The target is a nitroreductase from Chloroflexota.

Target sequence: MNKFGNYLSEVFKENFKLIKYFSKFHLWVLRISKYTFLNSLIGIPVLVLITTGRSSGKERYAPLTYFPDEDSFMIVASNGGNKIPPNWYRNLIKQDLVNVIINNENYKCTYNVLESEEREIAWIKINKIYSKYSEYEEISGRVIPVIKLTPIN

Starting nanobody, numbered sequentially along its chain: QVQLVESGGGLVQAGGSLRLSCAASGYTSSIDAMGWFRQAPGKEREGVAAMNLNDGSTLYADSVKGRFTISRDKGKNTVYLQMDSLKPEDTATYYCAAALRVSPFLLGYQWGQGTQVTVSS

All structures here were computed, and each change in binding is a model's prediction, not a measurement.

## Variant 1

Pro104Val and Gly108Tyr, both in the nanobody's CDR3, together gave a large predicted loss. Pro104 had rested against the target's Ile42, Ile44 and Tyr130, with a backbone hydrogen bond to Thr65, while Gly108 only grazed the target's Ile19. The variant could not be placed reliably, so neither substitution could be singled out.

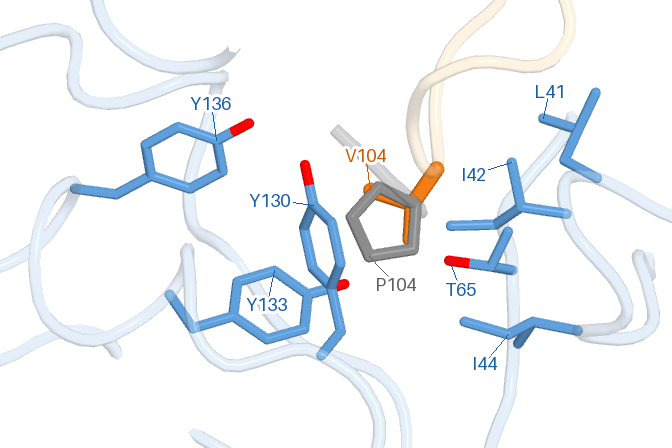
Pro104Val near the target's Ile42, Ile44, Thr65 and Tyr130, with the old side chain gray, the new one orange and target residues blue. Only one of the repeated predictions is pictured each time, with dashes for its possible hydrogen bonds; the text goes by what most predictions agree on, which may be fewer bonds.

## Variant 2

With Leu107Gly in CDR3, the nanobody was expected to be a far weaker binder. The leucine had lain against the target's His26 and Leu41, and no credible complex emerged without it. Glycine removes a hydrophobic side chain and loosens the backbone, and either effect could have mattered.

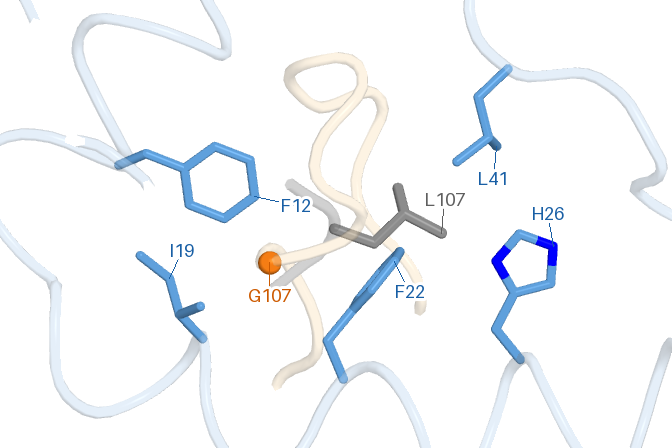
Leu107Gly near the target's His26 and Leu41.

## Variant 3

Combining Pro104Val with Leu107Gly also brought a large predicted loss. Both positions had made nonpolar contacts, around the target's Ile42 and Leu41 respectively, and the variant's placement was uncertain. Leu107Gly alone had been enough for such a result, so little was learned about the valine.

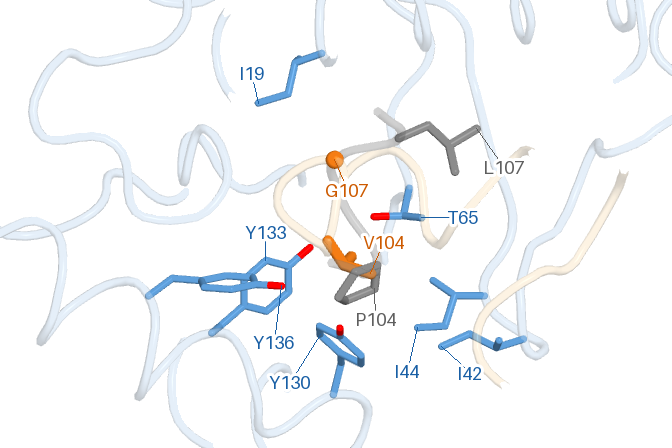
Pro104Val and Leu107Gly, with the target's Ile42, Ile44, Thr65 and Tyr130.

## Variant 4

Gly35Asn in CDR1 and Phe105Gly in CDR3 were predicted to weaken binding greatly. Gly35 had only brushed the target's Phe25, whereas Phe105 had nestled among the target's Thr65, Phe67, Val76 and Tyr133. Losing that ring was a plausible cause, but the asparagine might also have crowded its neighbors, and there was no dependable structure to consult.

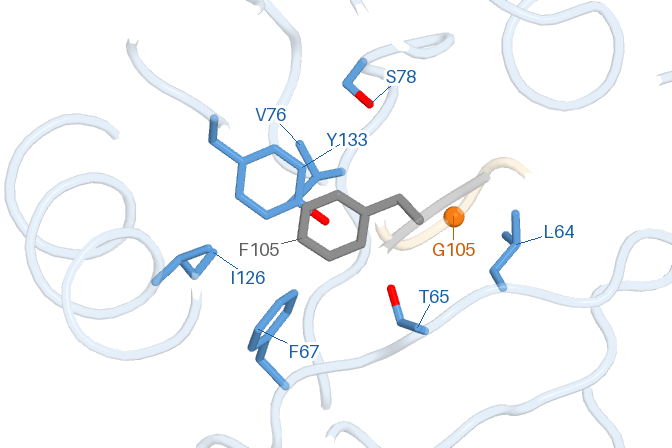
Phe105Gly near the target's Thr65, Phe67, Val76 and Tyr133.

## Variant 5

Gly108Tyr on its own produced a large predicted loss. The glycine had hardly reached the target's Ile19, and the tyrosine version found no convincing fit. The loop, as it then stood, may have been unable to accommodate a bulky ring.

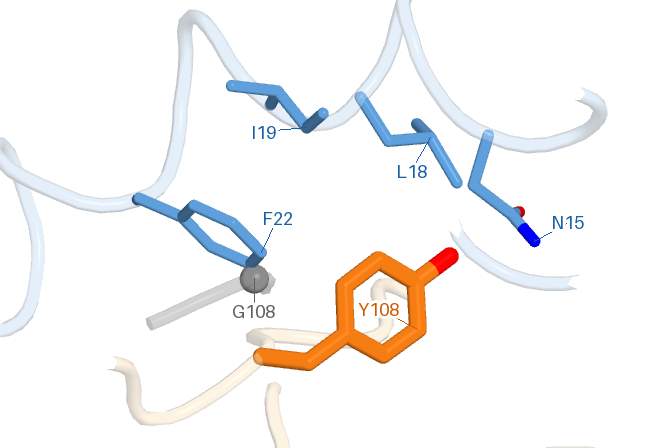
Gly108Tyr near the target's Leu18, Ile19 and Phe22.

## Variant 6

A much weaker binder was expected from Ala33Ile in CDR1 with Leu106Ala in CDR3. Ala33 had touched the target's Leu38, and Leu106 had skimmed the target's Ile19, Asn79 and Gly80. One side chain grew as the other shrank, and the unresolved complex left their effects inseparable.

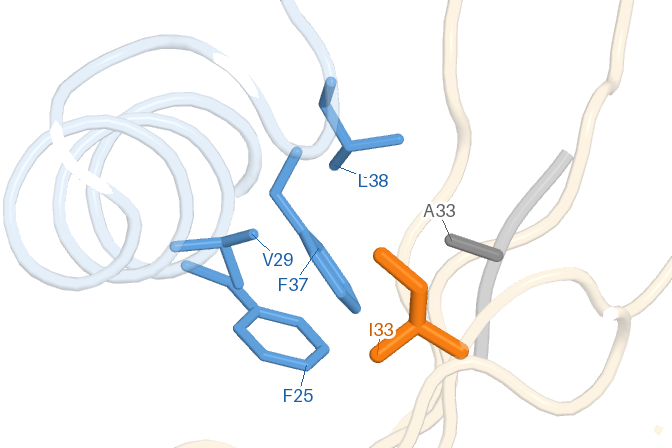
Ala33Ile near the target's Phe37 and Leu38.

## Variant 7

Asn52Ser in CDR2, paired with Pro104Val, led to another large predicted loss. Asn52 had leaned on the target's Phe37, which a shorter serine might not reach, and Pro104 was again removed from beside the target's Ile42. No trustworthy model showed which mattered. The starting nanobody remained the best design so far.

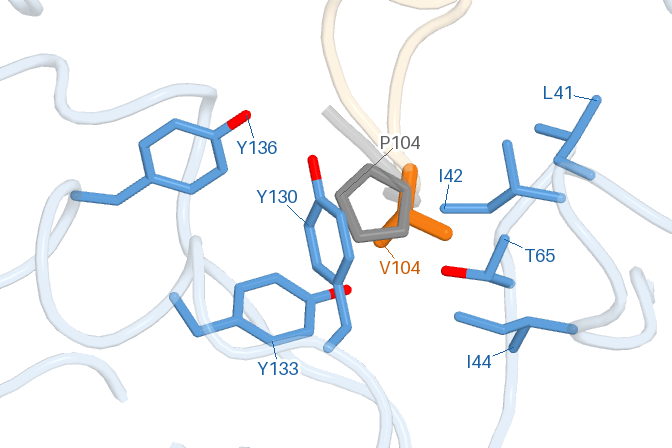
Pro104Val near the target's Ile42, Ile44 and Tyr130.

## Variant 8

Tyr109Val in CDR3 was expected to make a stronger binder, and the variant became the best design so far. The tyrosine had contacted Phe22, Phe25 and His26 on a target helix, hydrogen-bonding to the histidine. Valine kept both phenylalanines, gave up His26 and reached the target's Tyr21. Elsewhere, the nanobody's Ala33 lost contact with the target's Leu38.

A compact hydrophobic side chain apparently suited this aromatic surface well enough to outweigh a lost hydrogen bond.

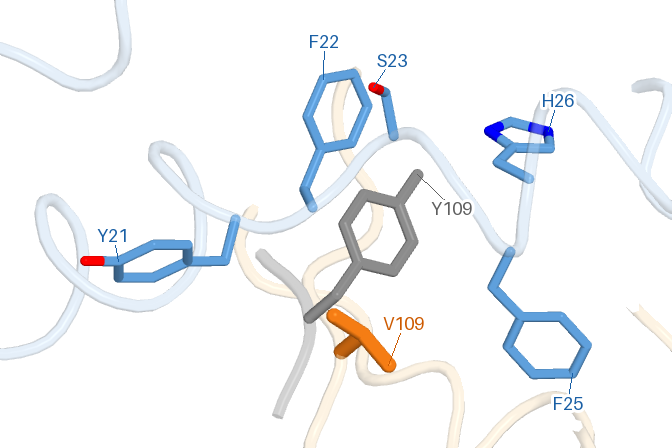
Tyr109Val near the target's Tyr21, Phe22, Phe25 and His26.

## Variant 9

Added to the Val109 design, Pro104Val and Gly108Tyr gave a predicted gain, and both were carried forward. In that design, Pro104 had contacted only the target's Ile42 and Tyr130. Valine kept these, added Ile44, Thr65 and Tyr133, and restored the backbone hydrogen bond to Thr65. Tyr108 settled against the target's Phe22, which glycine had scarcely reached.

The nanobody's Glu44 also formed a salt bridge with the target's Lys24, and its Arg101 met the target's Leu38 and Leu41, while its Ala50 left the target's Phe25.

The same pair had given a large predicted loss in variant 1, where the only difference was Tyr109. Valine at 109 may have let the loop shift to accept them. How the gain divided between the two was unknown.

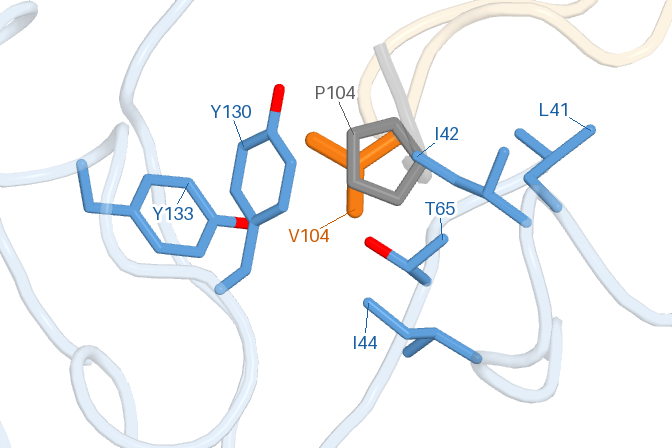
Pro104Val near the target's Ile42, Ile44, Thr65, Tyr130 and Tyr133.

## Variant 10

Ser103Gly together with the reversion Tyr108Gly caused a large predicted loss. Ser103, in CDR3, had only lightly touched the target's Leu41 and Ile42, while Tyr108 had covered the target's Phe22. The variant had no well-defined position on the target. Lost aromatic contact or a floppier loop could each have been responsible.

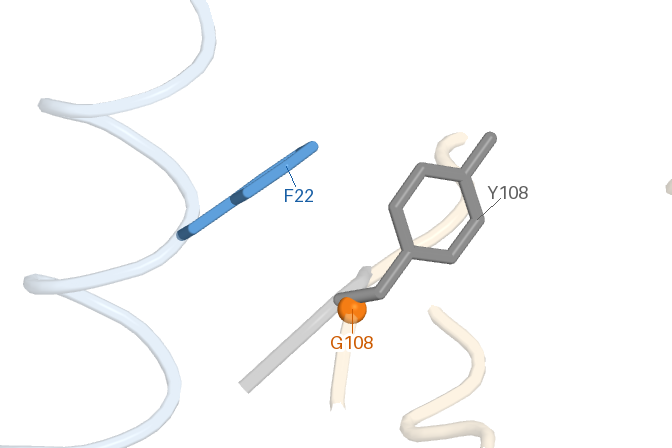
Tyr108Gly near the target's Phe22, with the variant laid onto the earlier design's pose.

## Variant 11

Ser57Arg in CDR2 yielded a predicted gain and joined the best design so far. Serine had made no lasting contact, whereas arginine hydrogen-bonded to Thr36 in a target loop, including to its backbone. The nanobody's Tyr108 also picked up the target's Phe4. Arginine's length and hydrogen-bond donors probably let it bridge a gap that serine could not.

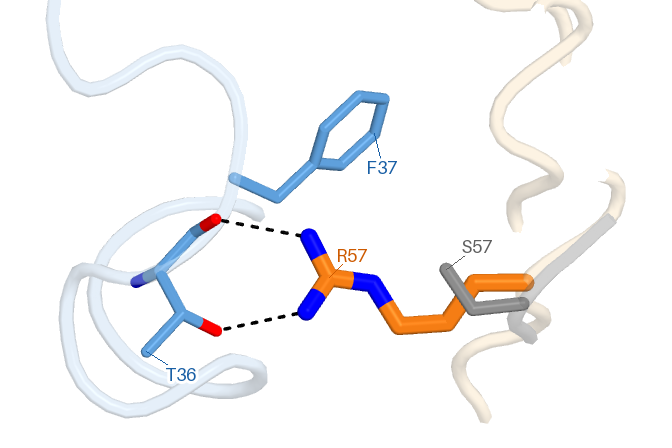
Ser57Arg near the target's Thr36 and Phe37.

## Variant 12

The Phe105Gly variant was expected to be a weaker binder than the Arg57 design. The ring had by then moved to lie against the target's Phe12, Asn79 and Gly80, and glycine made only glancing contact with the target's Leu41 and Thr65. The nanobody's Val104 gained the target's Ile42, but its Arg101 and Leu107 both lost the target's Leu38, and the Arg101 hydrogen bond to the target's Ser40 disappeared. The phenylalanine thus seemed to steady neighboring residues as well as making contacts itself.

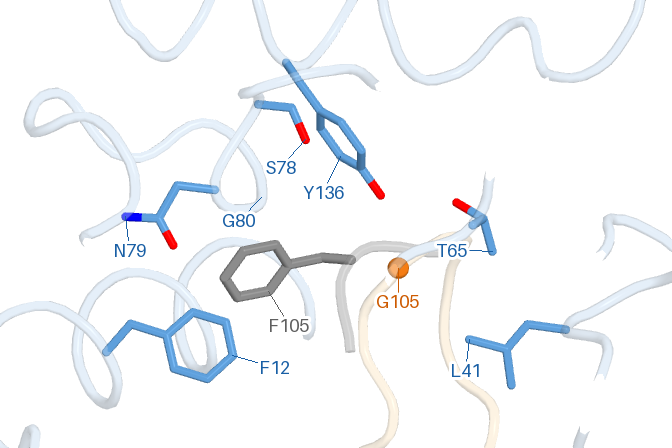
Phe105Gly near the target's Phe12, Asn79 and Gly80.

## Variant 13

Leu107Gly, now tried in the Arg57 design, gave a large predicted loss. The leucine had spanned the target's helical Phe25 and His26 and its loop residues Leu38 and Leu41. Without it, the complex could not be modelled with confidence. The same result in two backgrounds suggested that it was a hydrophobic anchor.

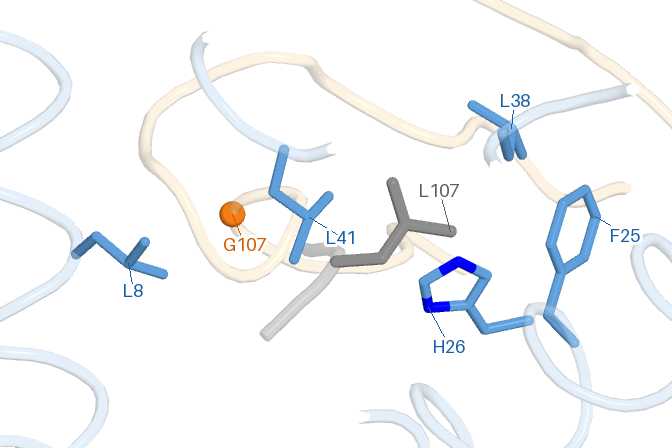
Leu107Gly near the target's Phe25, His26, Leu38 and Leu41, with the variant laid onto the earlier design's pose.

## Variant 14

Val109Leu was expected to make a far weaker binder. Valine had fitted against the target's Phe22 and Phe25, but leucine yielded no reliable arrangement. Size alone was an incomplete explanation, since the larger tyrosine had been accommodated in the starting design. Valine's shape, branching next to the backbone, may have suited the remodelled loop.

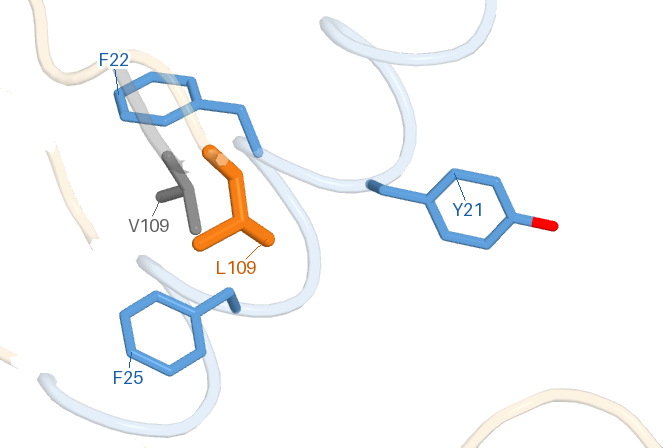
Val109Leu near the target's Tyr21, Phe22 and Phe25.

## Variant 15

A large predicted loss followed Arg101Phe with Leu107Gly, both in CDR3. Arg101 had lain along the target's Leu38 and Leu41 and hydrogen-bonded to its Ser40, while Leu107 shared those leucines. The binding mode became uncertain, but removing Leu107 had already done that, so the phenylalanine could not be judged.

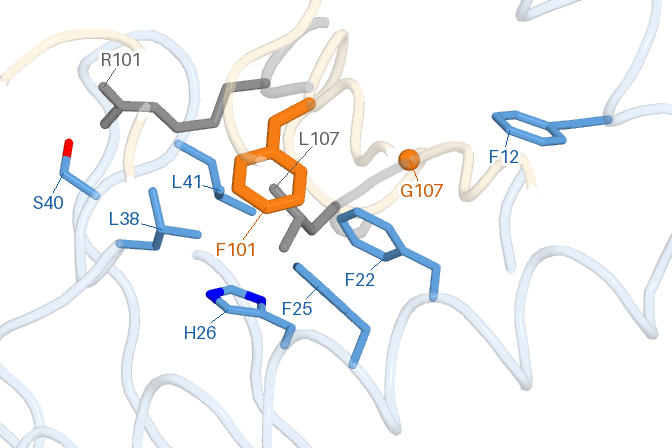
Arg101Phe and Leu107Gly near the target's Phe25, Leu38, Ser40 and Leu41.

## Variant 16

Asp55Thr in CDR2 left predicted binding essentially unchanged and was not kept. Neither residue made a persistent contact with the target, which probably explained why removing the negative charge mattered so little.

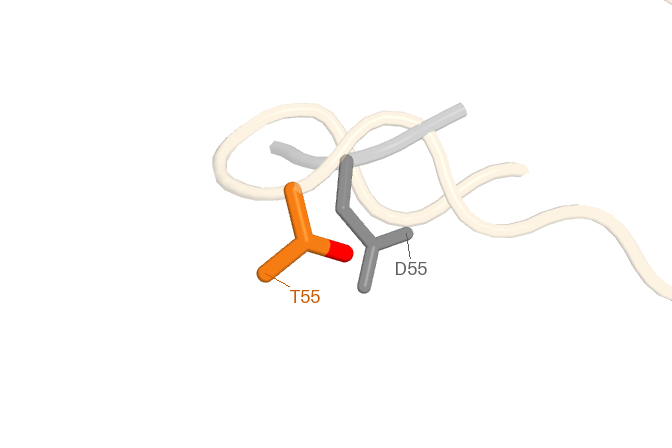
Asp55Thr, with no target residue close enough to be drawn.

## Variant 17

With Arg101Phe and Ser103Gly, the nanobody was expected to be a much weaker binder. Phenylalanine could not replace the arginine's hydrogen bond to the target's Ser40. Ser103 had only skirted the target's Leu8, Leu41, Ile42 and Tyr136, though glycine there might have loosened the loop. No convincing complex was obtained, and neither substitution was ever tested alone.

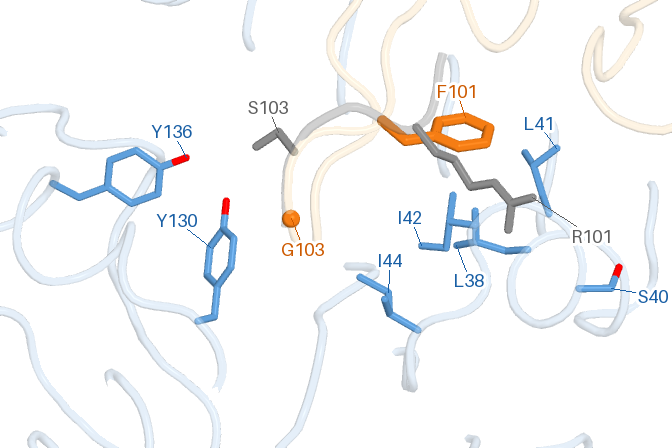
Arg101Phe and Ser103Gly near the target's Leu38, Ser40, Leu41 and Ile42.

## What the predictions favor

The best design overall was variant 11, carrying Ser57Arg, Pro104Val, Gly108Tyr and Tyr109Val. It was expected to be a far stronger binder than the starting nanobody, although its modelled interface was only moderately certain.

Final sequence: QVQLVESGGGLVQAGGSLRLSCAASGYTSSIDAMGWFRQAPGKEREGVAAMNLNDGRTLYADSVKGRFTISRDKGKNTVYLQMDSLKPEDTATYYCAAALRVSVFLLYVQWGQGTQVTVSS

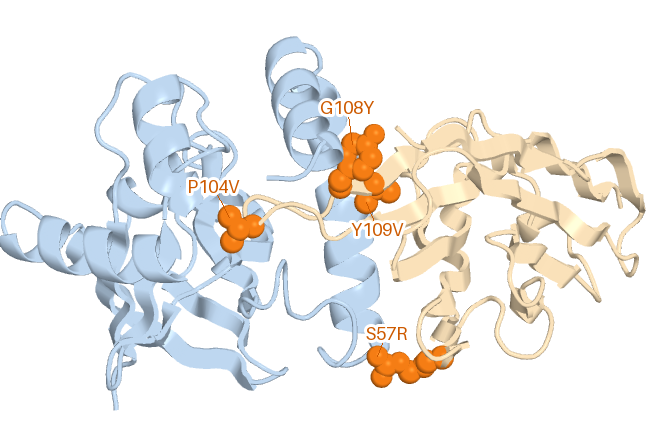
The final complex, with the target pale blue, the nanobody pale orange and the side chains that differ from the start as orange spheres.

The predictions favor a largely hydrophobic CDR3 spread over the target's aromatic helical surface and neighboring loops. The clearest preferences are for leucine at 107 between the target's Phe25 and Leu41, a ring at 105 by its Phe12, and compact valine at 109 against its Phe22 and Phe25. With Val109 present, they also favor the pairing of Val104, by the target's Ile44 and Tyr130, with Tyr108, by its Phe4 and Phe22.

Among polar contacts, they favor a long hydrogen-bond donor at 57 reaching the target's Thr36. Arg101 at the target's Ser40 and Glu44 at its Lys24 also feature in the modelled interface, though their separate contributions are untested.

They argue against glycine at 105 or 107, leucine at 109, and adding Tyr108 while Tyr109 remains. Substitutions in this loop are best judged alongside their neighbors, since one pair went from a predicted loss to a predicted gain after a single nearby change.